User: My starting antibody Fv: VH: QVQLVQSGAEVKKPGASVKVSCKAFGYTFTNEVVHWVRQAPGQGLEWVGWINFNNGNTNYAQKFQGRVTMTRDTSISTAYMELSRLRSDDTAVYYCARGSSDSSESIIWGQGTMVTVSS VL: DIQMTQSPSSVSASVGDRVTIACRASESVFIFLNWYQQRPGKAPQLLIYAANSLQSGVPSRFSGSGSGTDFTLTINSLQPEDFATYYCQQKLGSERTFGGGTKLEIK
Its target, a bacterial SnoaL-like domain-containing protein: MPIPLPGPVAAYFAADHNDGDLVALCFTENAVVVDERQTHTGRDAIRAWQAEASAKVSYTVDPFAVSEEGGRTVVSGRVAGDFPGSPVDLRYAFVVDGDKIARLEITG
How does the Fv sit?

Reply: Structures and outcomes here are computed, with no binding measurements behind them. Numbering is sequential along each chain.

Light F30, F32, Y49 and L92 cover a nonpolar helical patch of the target: A10, A11, A14, A15, L22, L25 and C26. Light R96 pairs with target D16 and D19, and heavy D102 with target R47.

User: I'm thinking about light F30Y/F32V in CDR-L1. F30 rests on target A10, A11 and A14, and F32 on target A11, A15, L22 and C26. Worth it?

Reply: Probably not; binding is predicted to fall. No reliable pose emerges. Valine may be too short to replace the ring, though neither mutation is isolated here.

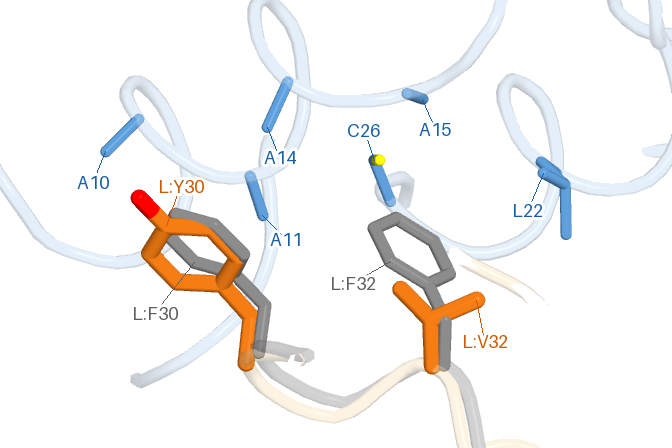
Light F30Y/F32V overlaid on the parent's pose, with old side chains gray, new ones orange, and target residues including A11 and L22 blue. The close-ups each come from a single predicted structure, whose polar contacts are dashed; the text goes by what most predictions agree on, which may be fewer bonds.

User: I need to at least match the parent. Does light F30M/I31S clear that bar? I31 only grazes target L25 and K100.

Reply: No, it is predicted to fall short. Its placement is uncertain, so contacts cannot show which mutation is responsible.

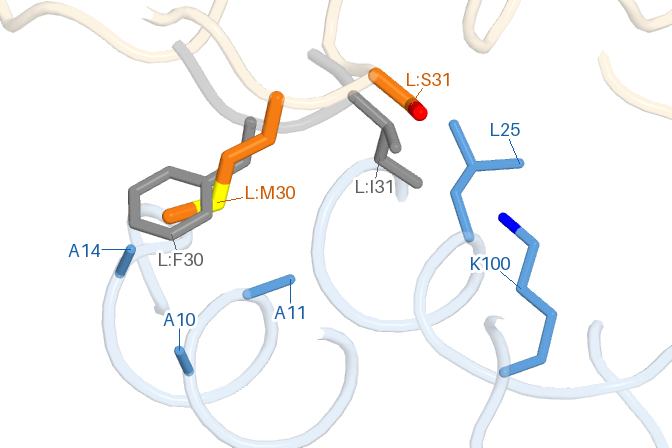
Light F30M/I31S near target A10, A14, L25 and K100.

User: Say whether light I31V/F32M, on that same patch, hurts or helps.

Reply: It hurts predicted binding, leaving no dependable pose. Flexible methionine may fill the space less well than a flat ring, but the valine could also contribute.

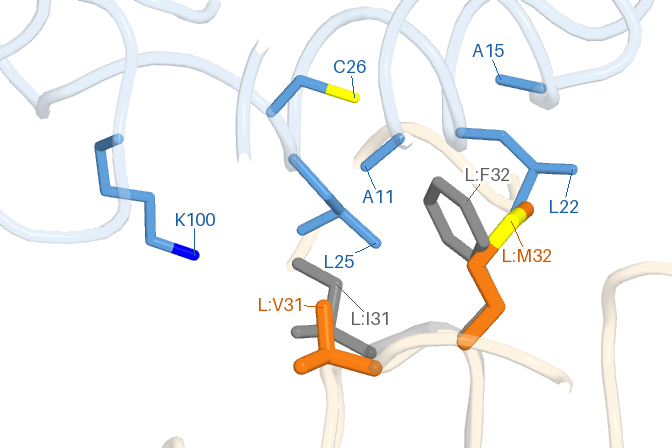
Light I31V/F32M overlaid on the parent's pose, near target A15, L22 and C26.

User: Is light F32L alone going to bind worse?

Reply: Yes, worse in the prediction, with no settled pose. Leucine is also hydrophobic, so phenylalanine's size and shape probably matter.

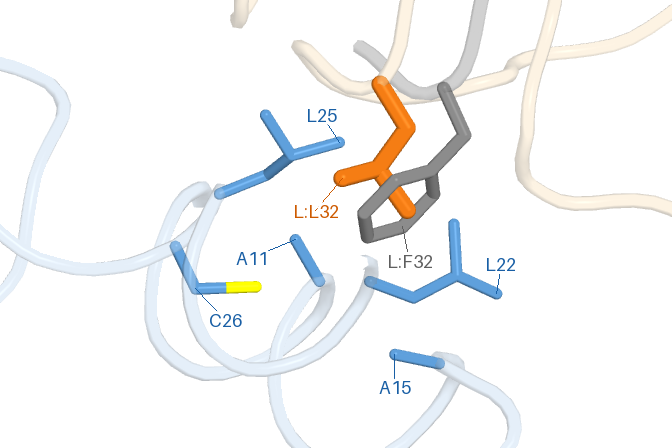
Light F32L near target A11, A15, L22 and C26.

User: Would light I31M, replacing that grazing isoleucine, bind any differently from the parent?

Reply: Yes, it is expected to bind more strongly. Methionine lies against target A11 and C26, its longer, unbranched chain apparently reaching surface that isoleucine misses. This mutant becomes the parent.

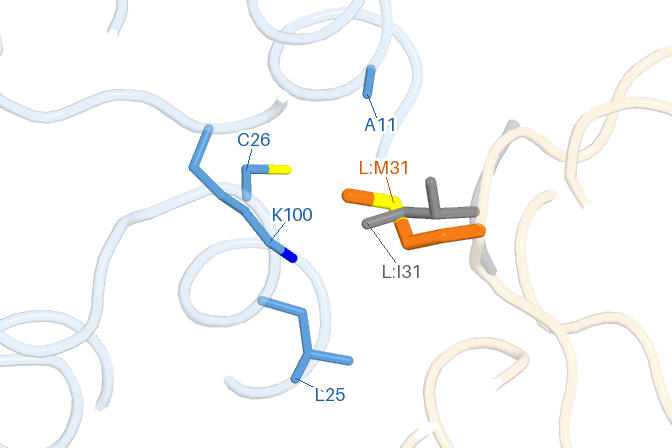
Light I31M near target A11, L25, C26 and K100.

User: Is light F30P worth it, replacing the ring over the target's alanines?

Reply: Probably not; predicted binding falls sharply, and the pose is unresolved. Proline offers less surface and restricts the backbone, which may distort CDR-L1.

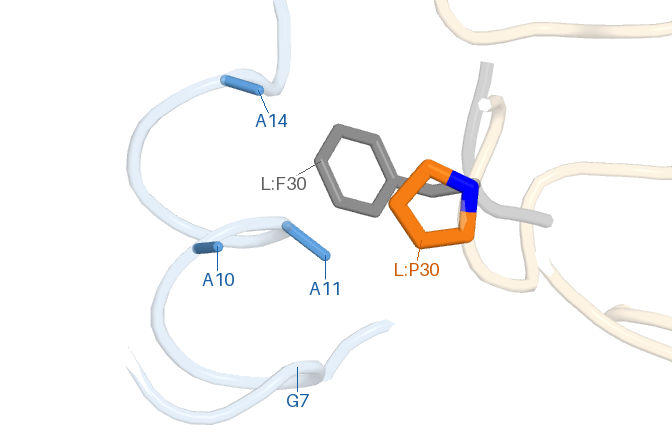
Light F30P near target G7, A10, A11 and A14.

User: Heavy G99 in CDR-H3 has no lasting target contact. Is G99R at least as good as the parent?

Reply: Yes, and it is predicted to surpass it. Arginine lies against target D21 and R47, forming a salt bridge with D21 that probably outweighs repulsion from R47. G99R is carried forward.

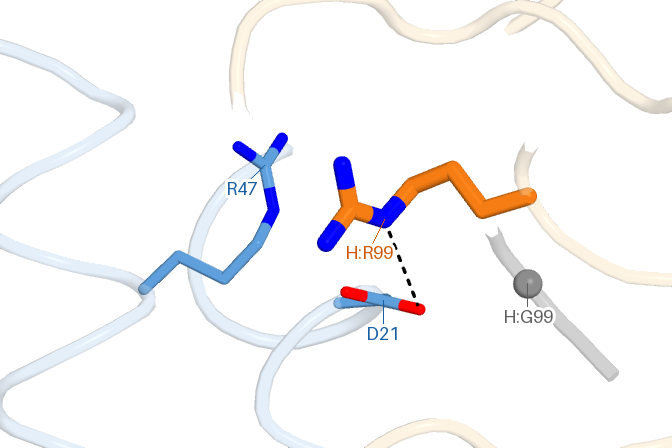
Heavy G99R near target D21 and R47.

User: Does heavy V33N with light M31D hurt or help? V33, in CDR-H1, makes no consistent contact, while M31 touches target A11.

Reply: Neither, by prediction, so the parent stays. Heavy N33 hydrogen-bonds to target D19, and light D31 pairs with target K100 but approaches the like-charged D99. Heavy W50 and N55 gain contact with target N18 and A55 respectively, and light L92 forms a backbone hydrogen bond with target D16. These gains may just offset the repulsion and lost methionine packing.

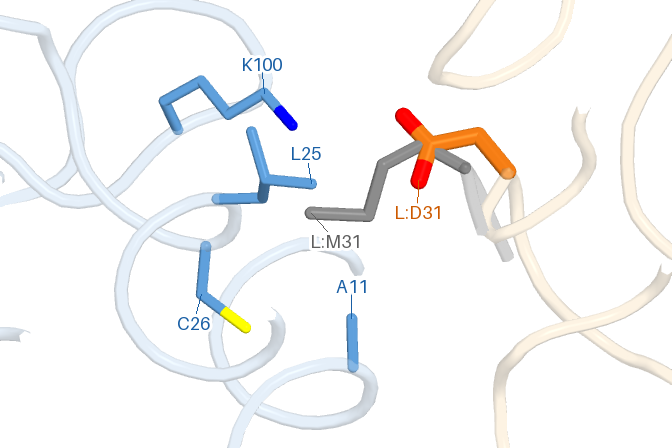
Light M31D near target A11, L25, C26 and K100.

User: Will heavy R99K/E105W with light F32W bind worse? R99 and E105 form salt bridges with target D21 and R47 respectively, and F32 sits on the nonpolar patch.

Reply: Yes, far worse, as modelled. No trustworthy pose results. The tryptophans may crowd the interface, and one removes a salt bridge, but the mutations' effects cannot be separated.

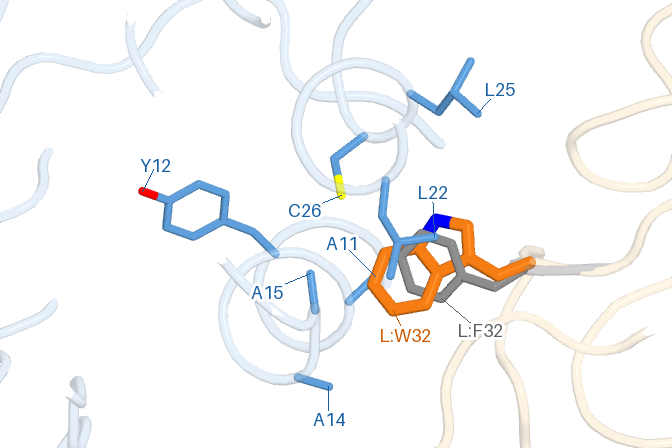
Light F32W near target A11, A15, L22 and C26.

User: Light K91 in CDR-L3 brushes target L22. Would K91L bind any differently?

Reply: No, essentially no differently in the prediction. Leucine settles against target L22, heavy R99 gains a salt bridge to target D44, and light Y49 hydrogen-bonds to target R43. Heavy D102 loses a backbone hydrogen bond to target R47. The changes seem to cancel, and the parent stays.

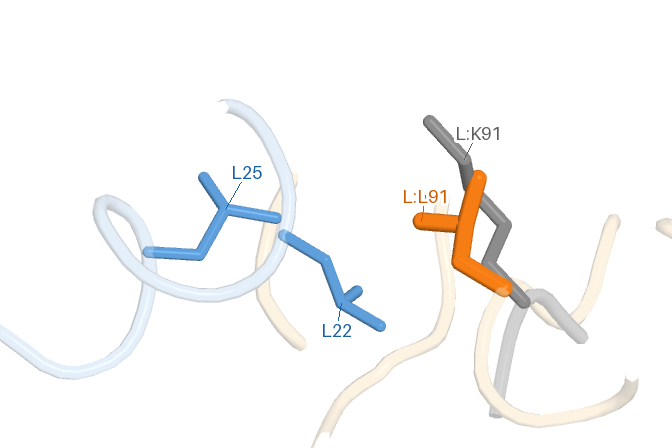
Light K91L near target L22 and L25.

User: I'm considering heavy E105R with light F30N/M31N, changing a partner of target R47 and the cover over target A11. Worth it?

Reply: Probably not; a large loss is predicted, with no clear pose. Plausibly the new arginine repels target R47, while polar asparagines suit the alanine surface poorly.

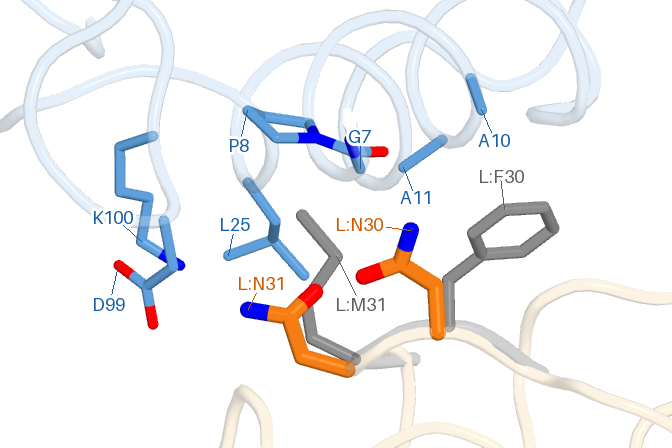
Light F30N/M31N overlaid on the parent's pose, near target A10, A11 and L25.

User: Does light F30Y alone, over those target alanines, at least equal the parent?

Reply: Yes, it is predicted to match the parent, which stays. Tyrosine keeps the contacts with target A10, A11 and A14. That points to light F32V in the earlier pairing, although the parent has since changed.

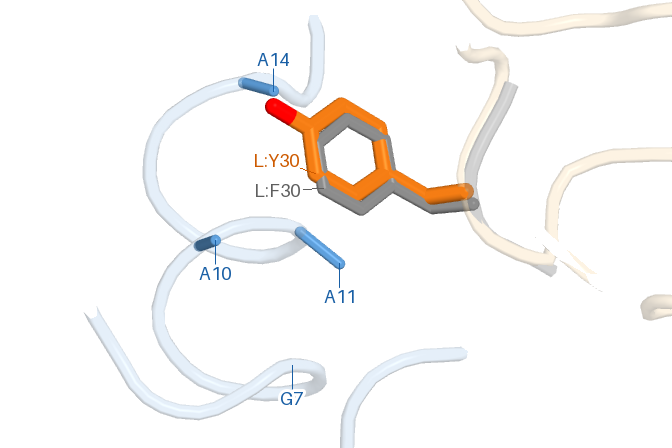
Light F30Y near target G7, A10, A11 and A14.

User: Say whether heavy R99Q with light F30L/M31R hurts or helps. The old residues pair with target D21 and cover the target's alanines.

Reply: It hurts predicted binding greatly, and no convincing pose emerges. Glutamine cannot keep the salt bridge, and arginine may fit the nonpolar patch badly, but no single cause is isolated.

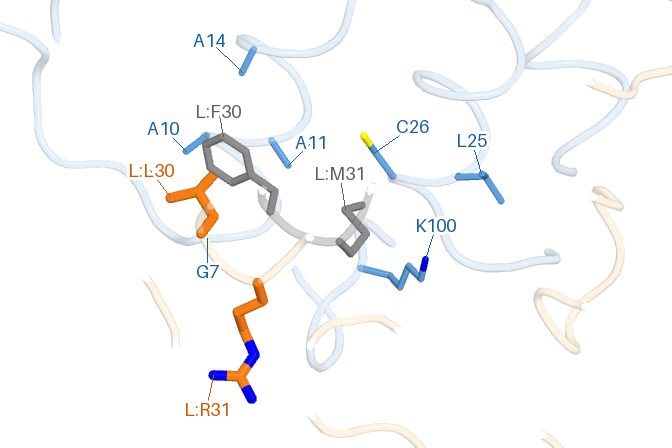
Light F30L/M31R near target A10, A11, L25 and K100.

User: Is heavy E32S/V33L going to bind worse? E32 sits near the like-charged target D21, and V33 makes no regular contact.

Reply: No, better, according to the prediction. Serine only skims target D21, leucine rests on target D19, and heavy W50 and N55 meet target N18 and A55. Relieved repulsion, added packing or both could explain it. This becomes the parent.

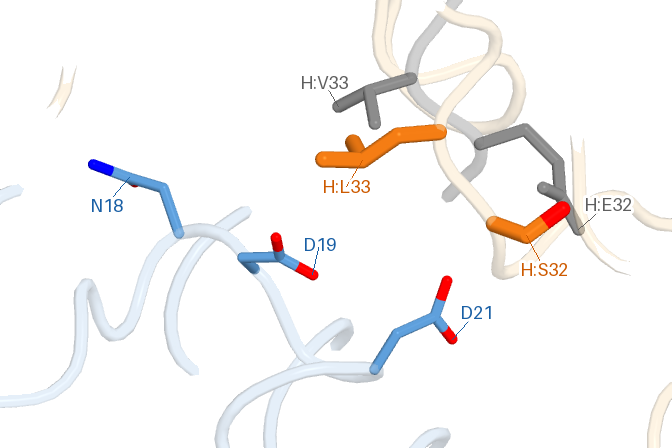
Heavy E32S/V33L near target N18, D19 and D21.

User: Would heavy S103H with light F30M/S94P bind any differently? S103 grazes target D44, F30 covers the target's alanines, and S94 has no stable contact.

Reply: Yes, more strongly, as modelled, and all are kept. Histidine hydrogen-bonds to target D44, methionine retains target A10 and A11, and proline makes no lasting contact. Light M31 trades target A11 for L25, and heavy D102 loses its backbone hydrogen bond to target R47. The histidine bond may help, but the credit belongs to the combination.

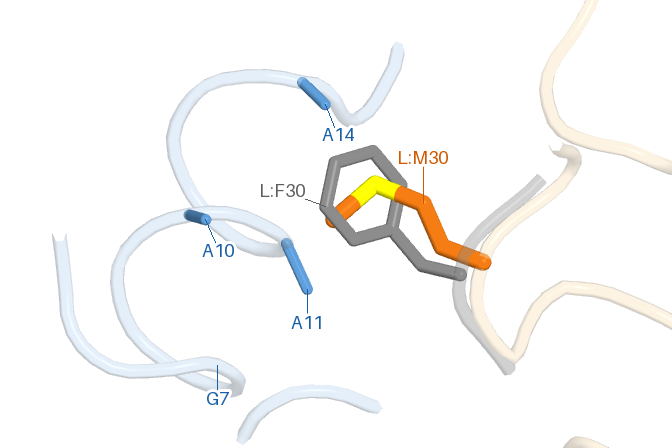
Light F30M near target G7, A10, A11 and A14.

User: Light R96 in CDR-L3 forms salt bridges with target D16 and D19. Is R96F worth it?

Reply: Probably not; binding is predicted to drop steeply, so the parent stays. Phenylalanine scarcely reaches target D19, probably leaving that acidic loop without a countercharge. Heavy E105 also loses its bridge to target R43, and light F32 and K91 lose target A15 and L22 respectively.

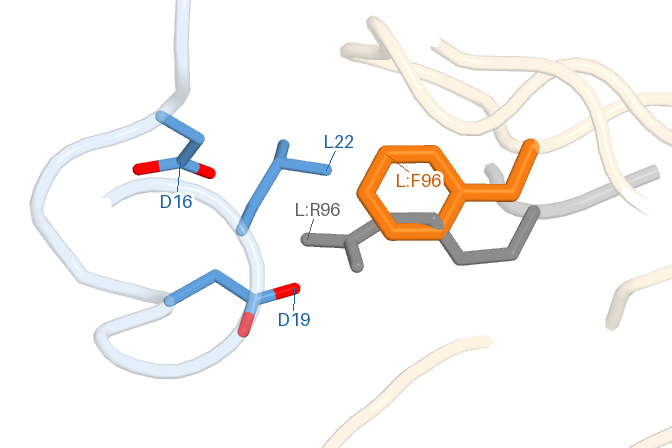
Light R96F near target D16, D19 and L22.

User: Which design is best overall, and what does this target want?

Reply: The best design is: VH: QVQLVQSGAEVKKPGASVKVSCKAFGYTFTNSLVHWVRQAPGQGLEWVGWINFNNGNTNYAQKFQGRVTMTRDTSISTAYMELSRLRSDDTAVYYCARRSSDHSESIIWGQGTMVTVSS VL: DIQMTQSPSSVSASVGDRVTIACRASESVMMFLNWYQQRPGKAPQLLIYAANSLQSGVPSRFSGSGSGTDFTLTINSLQPEDFATYYCQQKLGPERTFGGGTKLEIK

It carries heavy E32S/V33L/G99R/S103H and light F30M/I31M/S94P. Its predicted binding is far better than the start's, with moderate confidence in the interface.

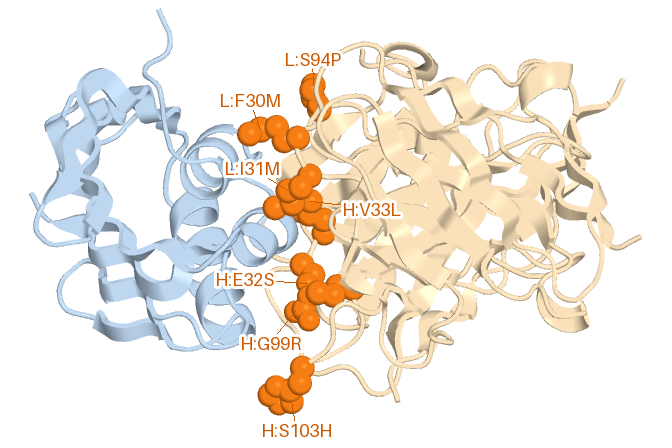
The final complex, with the target pale blue, the binder pale orange, and side chains differing from the start as orange spheres.

The predictions favor hydrophobic cover from CDR-L1 over the target's helical patch. Light 32 prefers phenylalanine: every mutant replacing it fares worse, though only leucine is tested alone. Methionine suits light 31, while light 30 accepts phenylalanine, tyrosine or, in one combination, methionine.

They also favor matched charges, with arginine at light 96 for target D16 and D19, and at heavy 99 for target D21. Heavy E105 complements target R43 and R47. Small, neutral heavy S32, nonpolar heavy L33 and hydrogen-bonding heavy H103 are supported only within combinations.

The predictions argue against proline at light 30 and losing the charge at light 96, and, less directly, against making light 30 and 31 both polar or removing the CDR-H3 salt bridges.